The target is a growth inhibitor from Clostridia.

Target sequence: MTKFEPGEVVLVPFPFSDLTGVKKRPALVLADIEGGHEIICLMLTSVQMKSEKYEYNIASWKEAGLLKPTVARIHRLFTLNQNMVHKKLGRLAAEEYTIILQRVINLLTYKI

Starting nanobody, numbered sequentially along the chain: EVQLVESGGGLVQAGGSLRLSCVASGITIRNKAMAWYRQPPGNERDWVATIFRENTAYADSVKGRFTVSRDNAKNTLYLQMNSLEPEDTATYYCWDPRNMIWGQGTLVTVSS

Here is the predicted structure of the unmutated complex.
Amino acid sequence: MTKFEPGEVVLVPFPFSDLTGVKKRPALVLADIEGGHEIICLMLTSVQMKSEKYEYNIASWKEAGLLKPTVARIHRLFTLNQNMVHKKLGRLAAEEYTIILQRVINLLTYKI
Amino acid sequence: EVQLVESGGGLVQAGGSLRLSCVASGITIRNKAMAWYRQPPGNERDWVATIFRENTAYADSVKGRFTVSRDNAKNTLYLQMNSLEPEDTATYYCWDPRNMIWGQGTLVTVSS
């Protein structure tokens, strides 16, 4: 089985319920769940929103293997069976990954 | 203590240009992710541009007209704004996404 590492950018099916779908969406790997064959991902999209609270606009998107300027949706986490990943596209630069990860952590711990 | 101080705003006629500056202290901005946001009167803050190392990304509404850059020796982030339009009227903020620190903002008013 191919291992996935935090910070990798992968191409996944959209929507989750249709394995034969032709629509694919980039996602950022946050965690590989040992023994469960699952990964935790964050949604990536080329559609910009006017909400600084829930998005991070990636500067180094081209180097990460993305085809267009891309936004990380800080609140759009999901779990995916790793056999549904179509391909690895690249890896996000470590500083931008750290910024995104910290944003997710801050969101999840807001009132703790 | 991290501080970001914007300057260079003012009143300018449509079609004109301005260069905004953001002087950082308490951090070194060299190679770090930094961003510009703007808040039009009565609206939420909108993303304008991000810079990380030599990579830049821009909102569609400013692409081709605005350029983000930095001067590492002066620890200063810049936003060059050309072909200004009345809809560019806003308070412009410098943002450090890692520390989640905003500047105080500098007002840009574009008149017909």

All structures and binding effects described here are model predictions, not experimental findings.

## Step 1: Lysine at 97

We begin with lysine in place of Pro97, in the binder's CDR3. Predicted outcome: loss of affinity. Neither design docks convincingly, so contacts cannot explain the difference. The starting design remains the parent, the best so far.

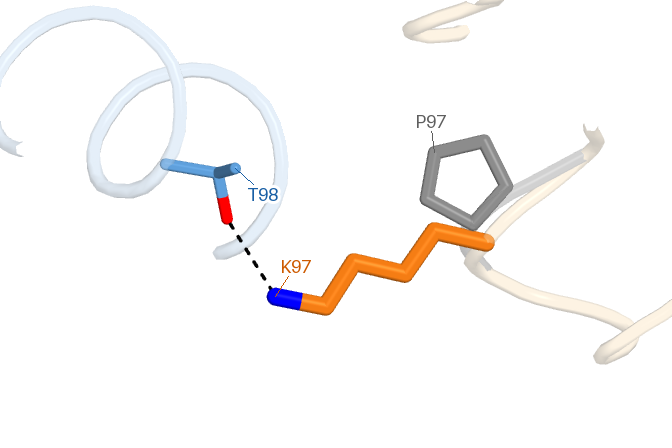
Lysine (orange) in place of Pro97 (gray), near target Thr98 (blue), with the old binder overlaid on the new pose. Throughout, dashed lines are the polar contacts of just the one model drawn; the text goes by what most predictions agree on, which may be fewer bonds.

## Step 2: Glutamate at 97

With glutamate in place of Pro97, interaction with the target is predicted to be favoured. A well-defined pose appears: Glu97 packs against target Tyr56 and Ile99 and makes a salt bridge and a backbone hydrogen bond to target Arg103. Pairing opposite charges probably anchors the loop. This variant becomes the parent.

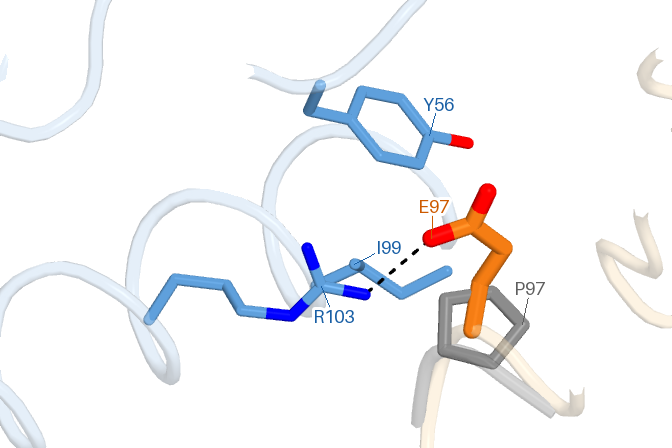
Glutamate in place of Pro97, with target Tyr56, Ile99 and Arg103.

## Step 3: Tyrosine at 97

The binder takes tyrosine in place of Glu97, and its predicted affinity falls. The pose becomes uncertain. An aromatic ring offers packing surface but cannot replace the salt bridge to target Arg103.

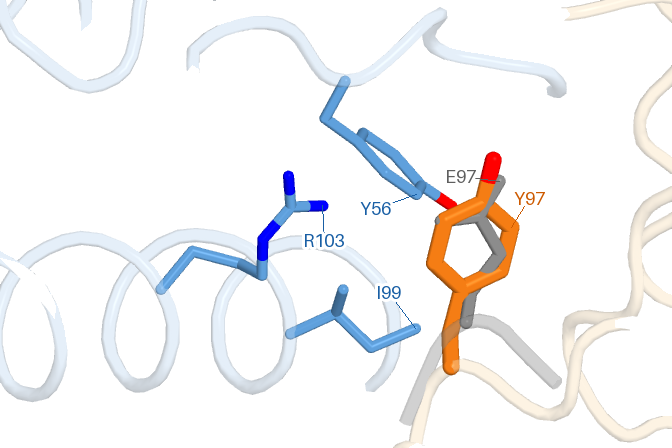
Tyrosine in place of Glu97, with target Tyr56, Ile99 and Arg103.

## Step 4: Leucine at 97

What leucine in place of Glu97 does to modelled binding is weaken it greatly. Leucine might seem suited to target Tyr56 and Ile99, yet no reliable pose remains, suggesting that hydrophobic packing alone is insufficient.

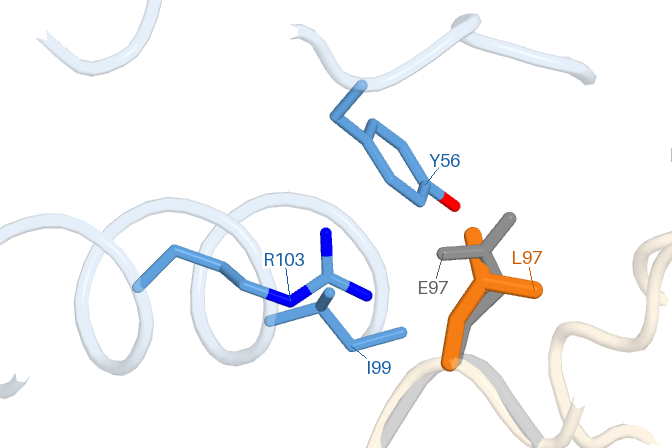
Leucine in place of Glu97, overlaid on the parent's pose, with target Tyr56, Ile99 and Arg103.

## Step 5: Serine at 97

With serine in place of Glu97, the predicted grip is far looser than before. Docking is again unresolved. Serine is polar but short and neutral, so target Arg103 probably calls for reach and charge. Glu97 stays.

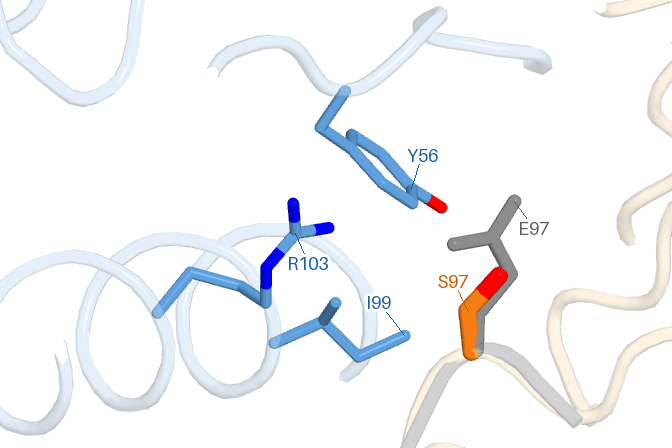
Serine in place of Glu97, with target Tyr56, Ile99 and Arg103.

## Step 6: Positions 50 and 52

In CDR2, consider leucine in place of Thr50 and tyrosine in place of Phe52. Predicted outcome: a large loss of affinity. In the parent, Thr50 grazes target Asn57 and Ala59, while Phe52 rests against target Ser60, Ala93, Glu95 and Glu96. The variant has no dependable pose; either enlargement might crowd this patch.

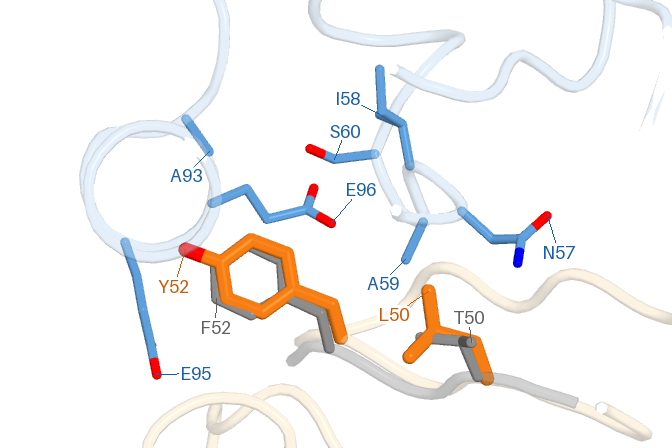
Leucine in place of Thr50 and tyrosine in place of Phe52, with target Asn57, Ala59, Glu95 and Glu96.

## Step 7: Positions 55 and 97

With isoleucine in place of Asn55 and methionine in place of Glu97, interaction is predicted to be strongly disfavoured. The parent's Asn55, in CDR2, lies against target Ala59 and Ser60; the variant cannot be placed reliably. Losing the Glu97 salt bridge could suffice, leaving isoleucine's effect unknown.

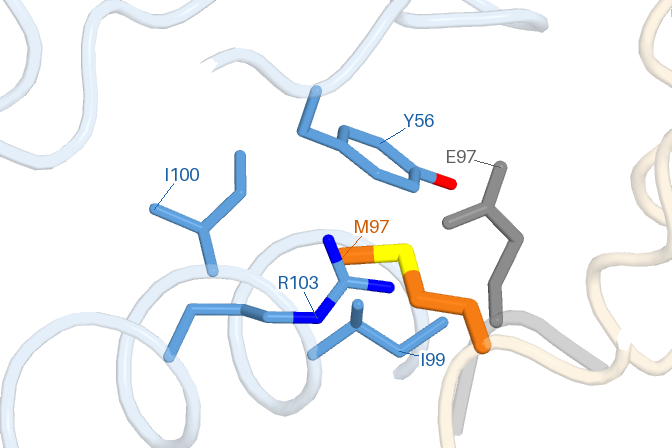
Methionine in place of Glu97, overlaid on the parent's pose, with target Tyr56, Ile99 and Arg103.

## Step 8: Positions 52 and 57

CDR2 receives glutamate in place of both Phe52 and Ala57, and computed affinity falls steeply. Ala57 only brushes target Ile58 and Ala59 in the parent, and the variant lacks a clear pose. Repulsion between Glu52 and target Glu95 and Glu96 is plausible, though either mutation could be responsible.

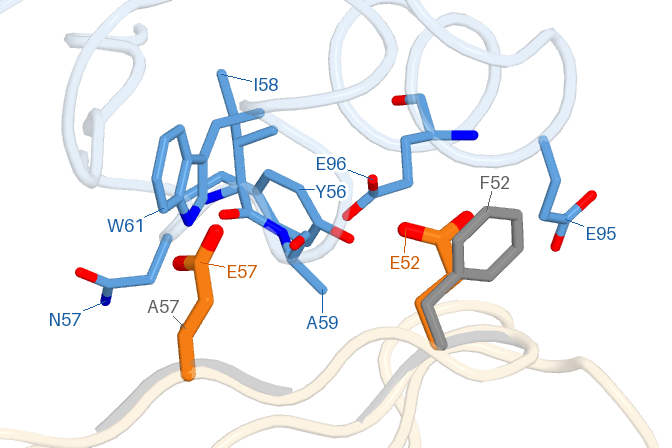
Glutamates in place of Phe52 and Ala57, overlaid on the parent's pose, with target Ile58, Ala59, Glu95 and Glu96.

## Step 9: Tyrosine at 100

Tyrosine in place of Met100, in CDR3, greatly weakens predicted binding. Flexible methionine leans on target Arg103, the partner of binder Glu97. With tyrosine the docking is uncertain, perhaps because a rigid ring disturbs that pairing.

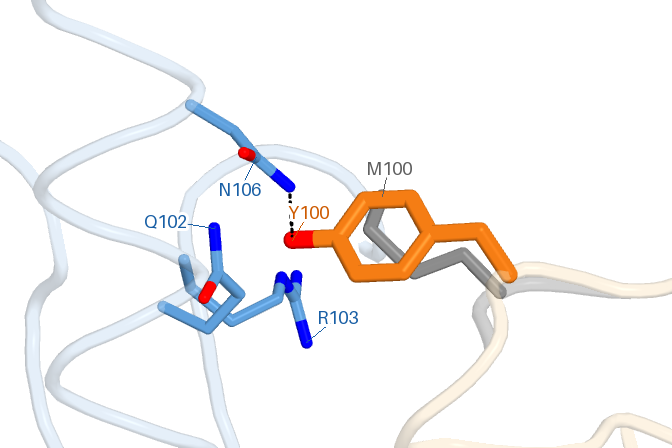
Tyrosine in place of Met100, with target Gln102, Arg103 and Asn106.

## Step 10: Phenylalanine at 33

With phenylalanine in place of Ala33, in CDR1, the modelled grip is much looser. Alanine just reaches target Tyr56 and Ile99, whereas phenylalanine yields no trustworthy pose. A light contact need not mean there is room for a ring.

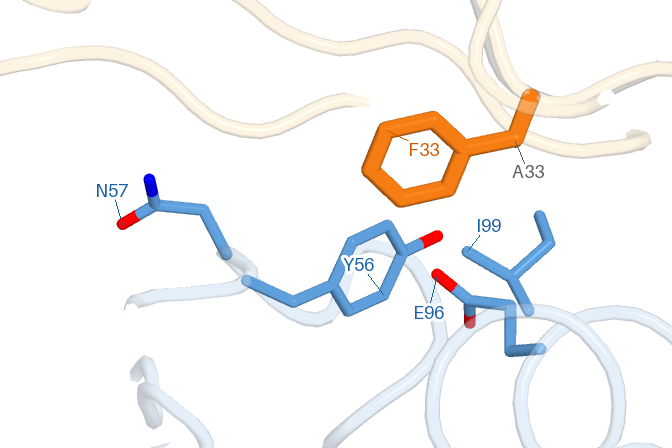
Phenylalanine in place of Ala33, overlaid on the parent's pose, with target Tyr56 and Ile99.

## Step 11: Positions 58 and 98

Next come phenylalanine in place of Tyr58 (CDR2) and histidine in place of Arg98 (CDR3). Predicted outcome: loss of affinity. Tyr58 skims target Gln48, while Arg98 packs against target Ile99 and hydrogen-bonds to Gln102. The variant's pose is unsettled. Histidine may lack arginine's reach, but the two effects cannot be separated.

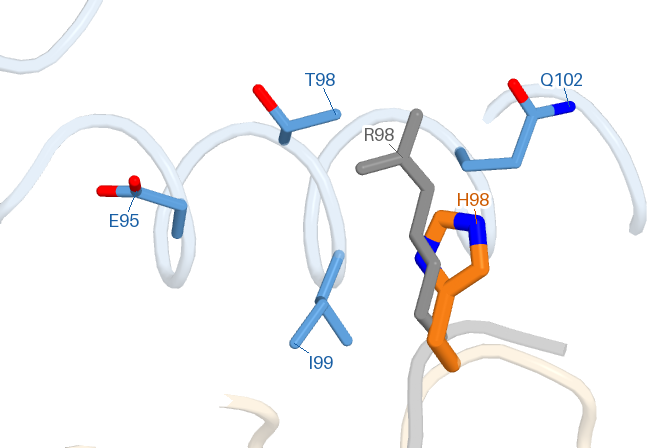
Histidine in place of Arg98, with target Glu95, Thr98, Ile99 and Gln102.

## Step 12: Leucine at 52

With leucine in place of Phe52, interaction is expected to be favoured. Leucine keeps the packing against target Glu95 and Glu96 but gives up Ser60 and Ala93, and binder Thr50 now settles against target Ala59. The smaller side chain may let CDR2 sit closer. This is the new parent.

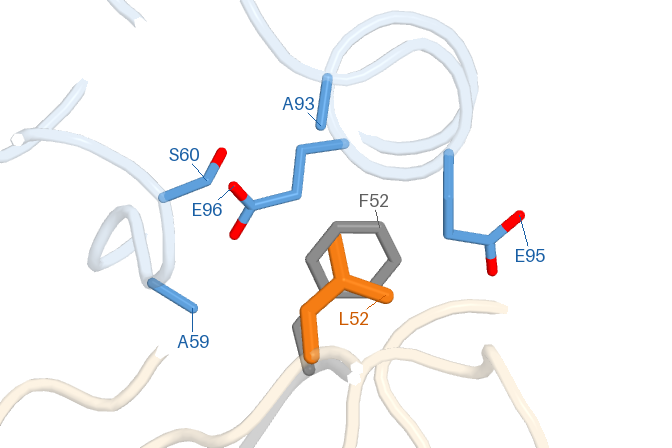
Leucine in place of Phe52, with target Ala59, Ser60, Ala93, Glu95 and Glu96.

## Step 13: Positions 50 and 52 again

The binder takes lysine in place of Thr50 and isoleucine in place of Leu52, and predicted affinity drops sharply. No credible pose emerges. Lysine may be too long beside target Ala59, or isoleucine, branched nearer the backbone, may fit poorly against target Glu95 and Glu96.

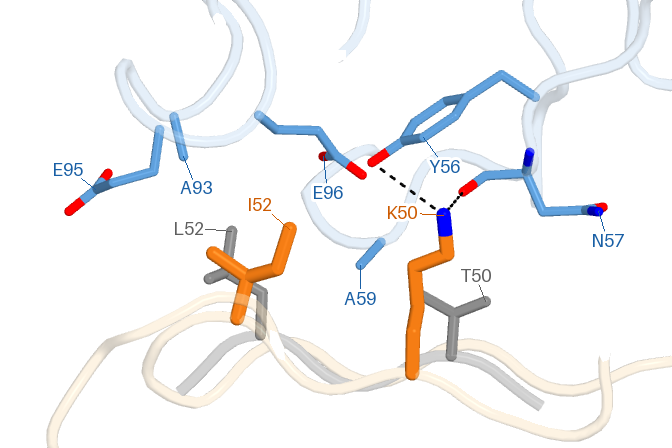
Lysine in place of Thr50 and isoleucine in place of Leu52, with target Ala59, Glu95 and Glu96.

## Step 14: Serine at 52

What serine in place of Leu52 does to computed binding is weaken it severely. The pose loses definition, probably because serine offers too little nonpolar surface to the carbon stems of target Glu95 and Glu96.

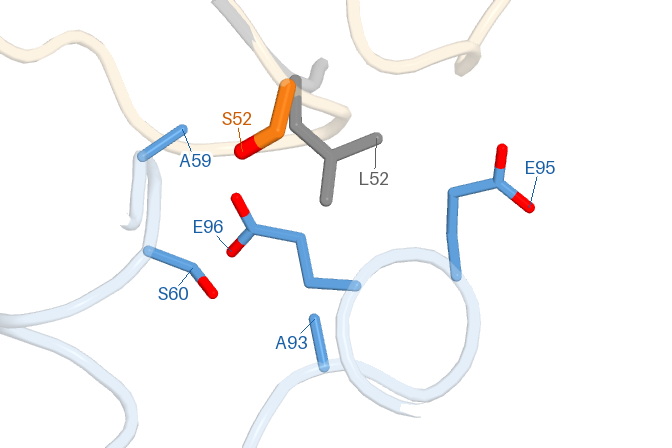
Serine in place of Leu52, overlaid on the parent's pose, with target Glu95 and Glu96.

## Step 15: Positions 55 and 58

With aspartate in place of Asn55 and tryptophan in place of Tyr58, the predicted grip is tighter. Asn55 rests against target Ala59, Ser60 and Glu63; Asp55 packs against and hydrogen-bonds to Ser60, despite the like charge of nearby Glu63. Tyr58 in this parent makes a backbone hydrogen bond to target Gln48, which Trp58 merely brushes.

Elsewhere, binder Trp47 meets target Gln48, Thr50 gains packing against target Asn57 and a hydrogen bond to its backbone, and Met100 leaves target Arg103. The gains apparently outweigh the costs, and both mutations are carried forward, neither with separate credit.

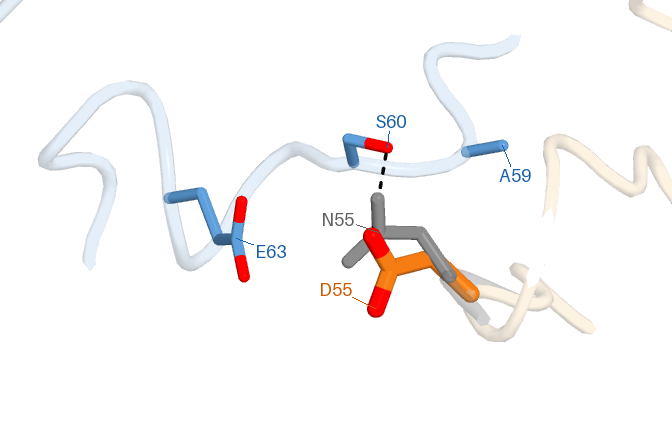
Aspartate in place of Asn55, with target Ala59, Ser60 and Glu63.

## Step 16: Positions 50 and 97

Now take arginine in place of both Thr50 and Glu97. Predicted outcome: a large loss of affinity. Docking becomes unreliable. Arg97 would face the like charge of target Arg103, and Arg50 may overfill threonine's space beside target Asn57 and Ala59.

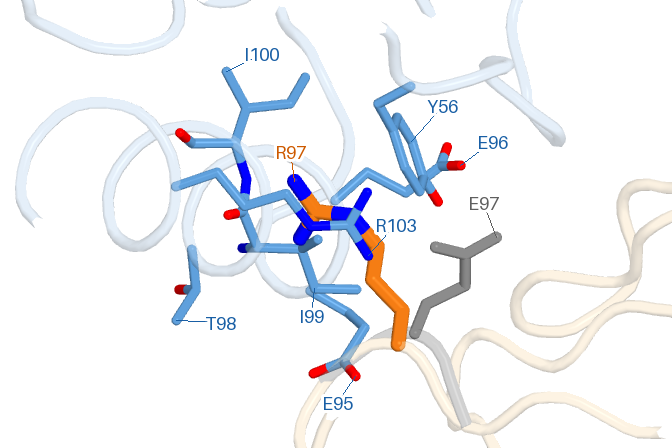
Arginine in place of Glu97, overlaid on the parent's pose, with target Tyr56, Ile99 and Arg103.

## Step 17: Methionine at 52

With methionine in place of Leu52, interaction is predicted to be strongly disfavoured. Methionine still lies against target Glu95 and Glu96, so its own contacts do not explain this. However, binder Thr50 loses its hold on target Asn57, and Arg98 its packing against target Thr98, suggesting a wider shift. Leu52 stays.

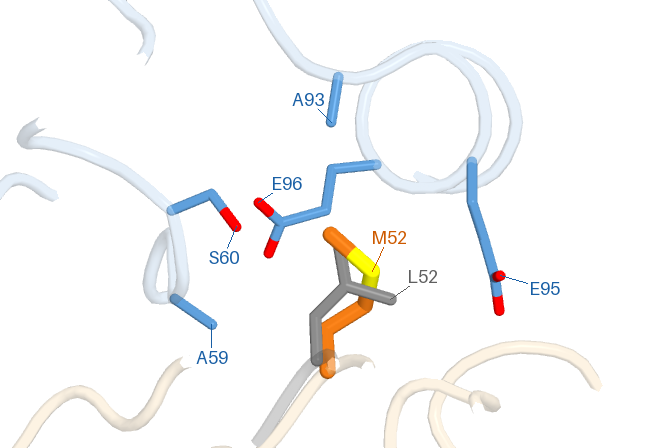
Methionine in place of Leu52, with target Glu95 and Glu96.

## Step 18: Positions 57 and 95

The binder receives asparagine in place of Ala57 and tyrosine in place of Trp95, and predicted affinity rises. Where alanine makes only glancing contact, asparagine hydrogen-bonds to the backbone of target Ile58 and Thr70 and packs against Ile58 and Trp61. In CDR3, either ring at 95 scarcely reaches target Arg103.

Binder Ala33 gains a backbone hydrogen bond to target Glu95, while Trp47 and Thr50 release target Gln48 and Asn57, respectively. The amide's new bonds are a plausible cause, but neither mutation is tested alone. Both are kept.

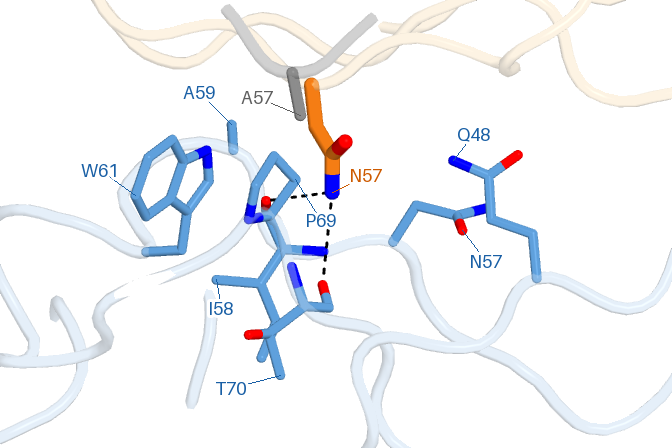
Asparagine in place of Ala57, with target Ile58, Trp61 and Thr70.

## What the target wants

The step 18 design is the best overall, predicted to bind far better than the start. It carries Leu52, Asp55, Asn57, Trp58, Tyr95 and Glu97.

Final sequence: EVQLVESGGGLVQAGGSLRLSCVASGITIRNKAMAWYRQPPGNERDWVATILREDTNWADSVKGRFTVSRDNAKNTLYLQMNSLEPEDTATYYCYDERNMIWGQGTLVTVSS

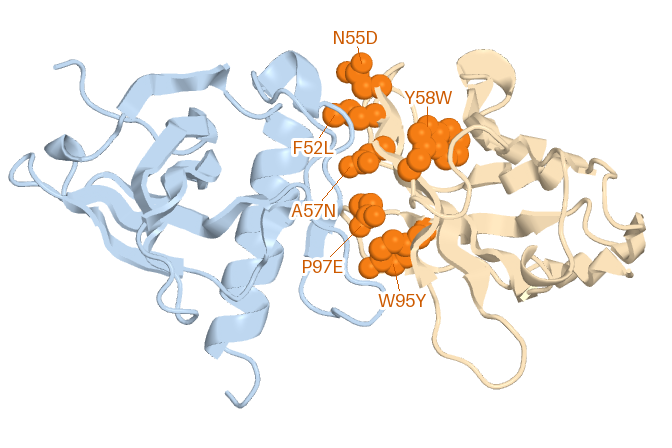
The final complex, with the target pale blue, the binder pale orange and the mutated side chains as orange spheres.

The predictions most clearly favour glutamate at binder position 97, paired with target Arg103 and packed against Tyr56 and Ile99. In the final model, binder Arg98 forms a salt bridge with target Glu95 and flexible Met100 rests on target Arg103.

In CDR2, they favour compact, hydrophobic leucine at 52, small threonine at 50 and, less certainly, short hydrogen-bonding side chains at 55 and 57. Binder Trp58 and framework Asp60 add backbone hydrogen bonds to target Gln48, while framework Asp46 and Trp47 meet target Lys50 and Asn57.

The predictions disfavour neutral or positive residues at 97, serine or methionine at 52, and aromatic rings at 33 or 100. Larger residues at 50 also look unpromising, though they appear only alongside other mutations.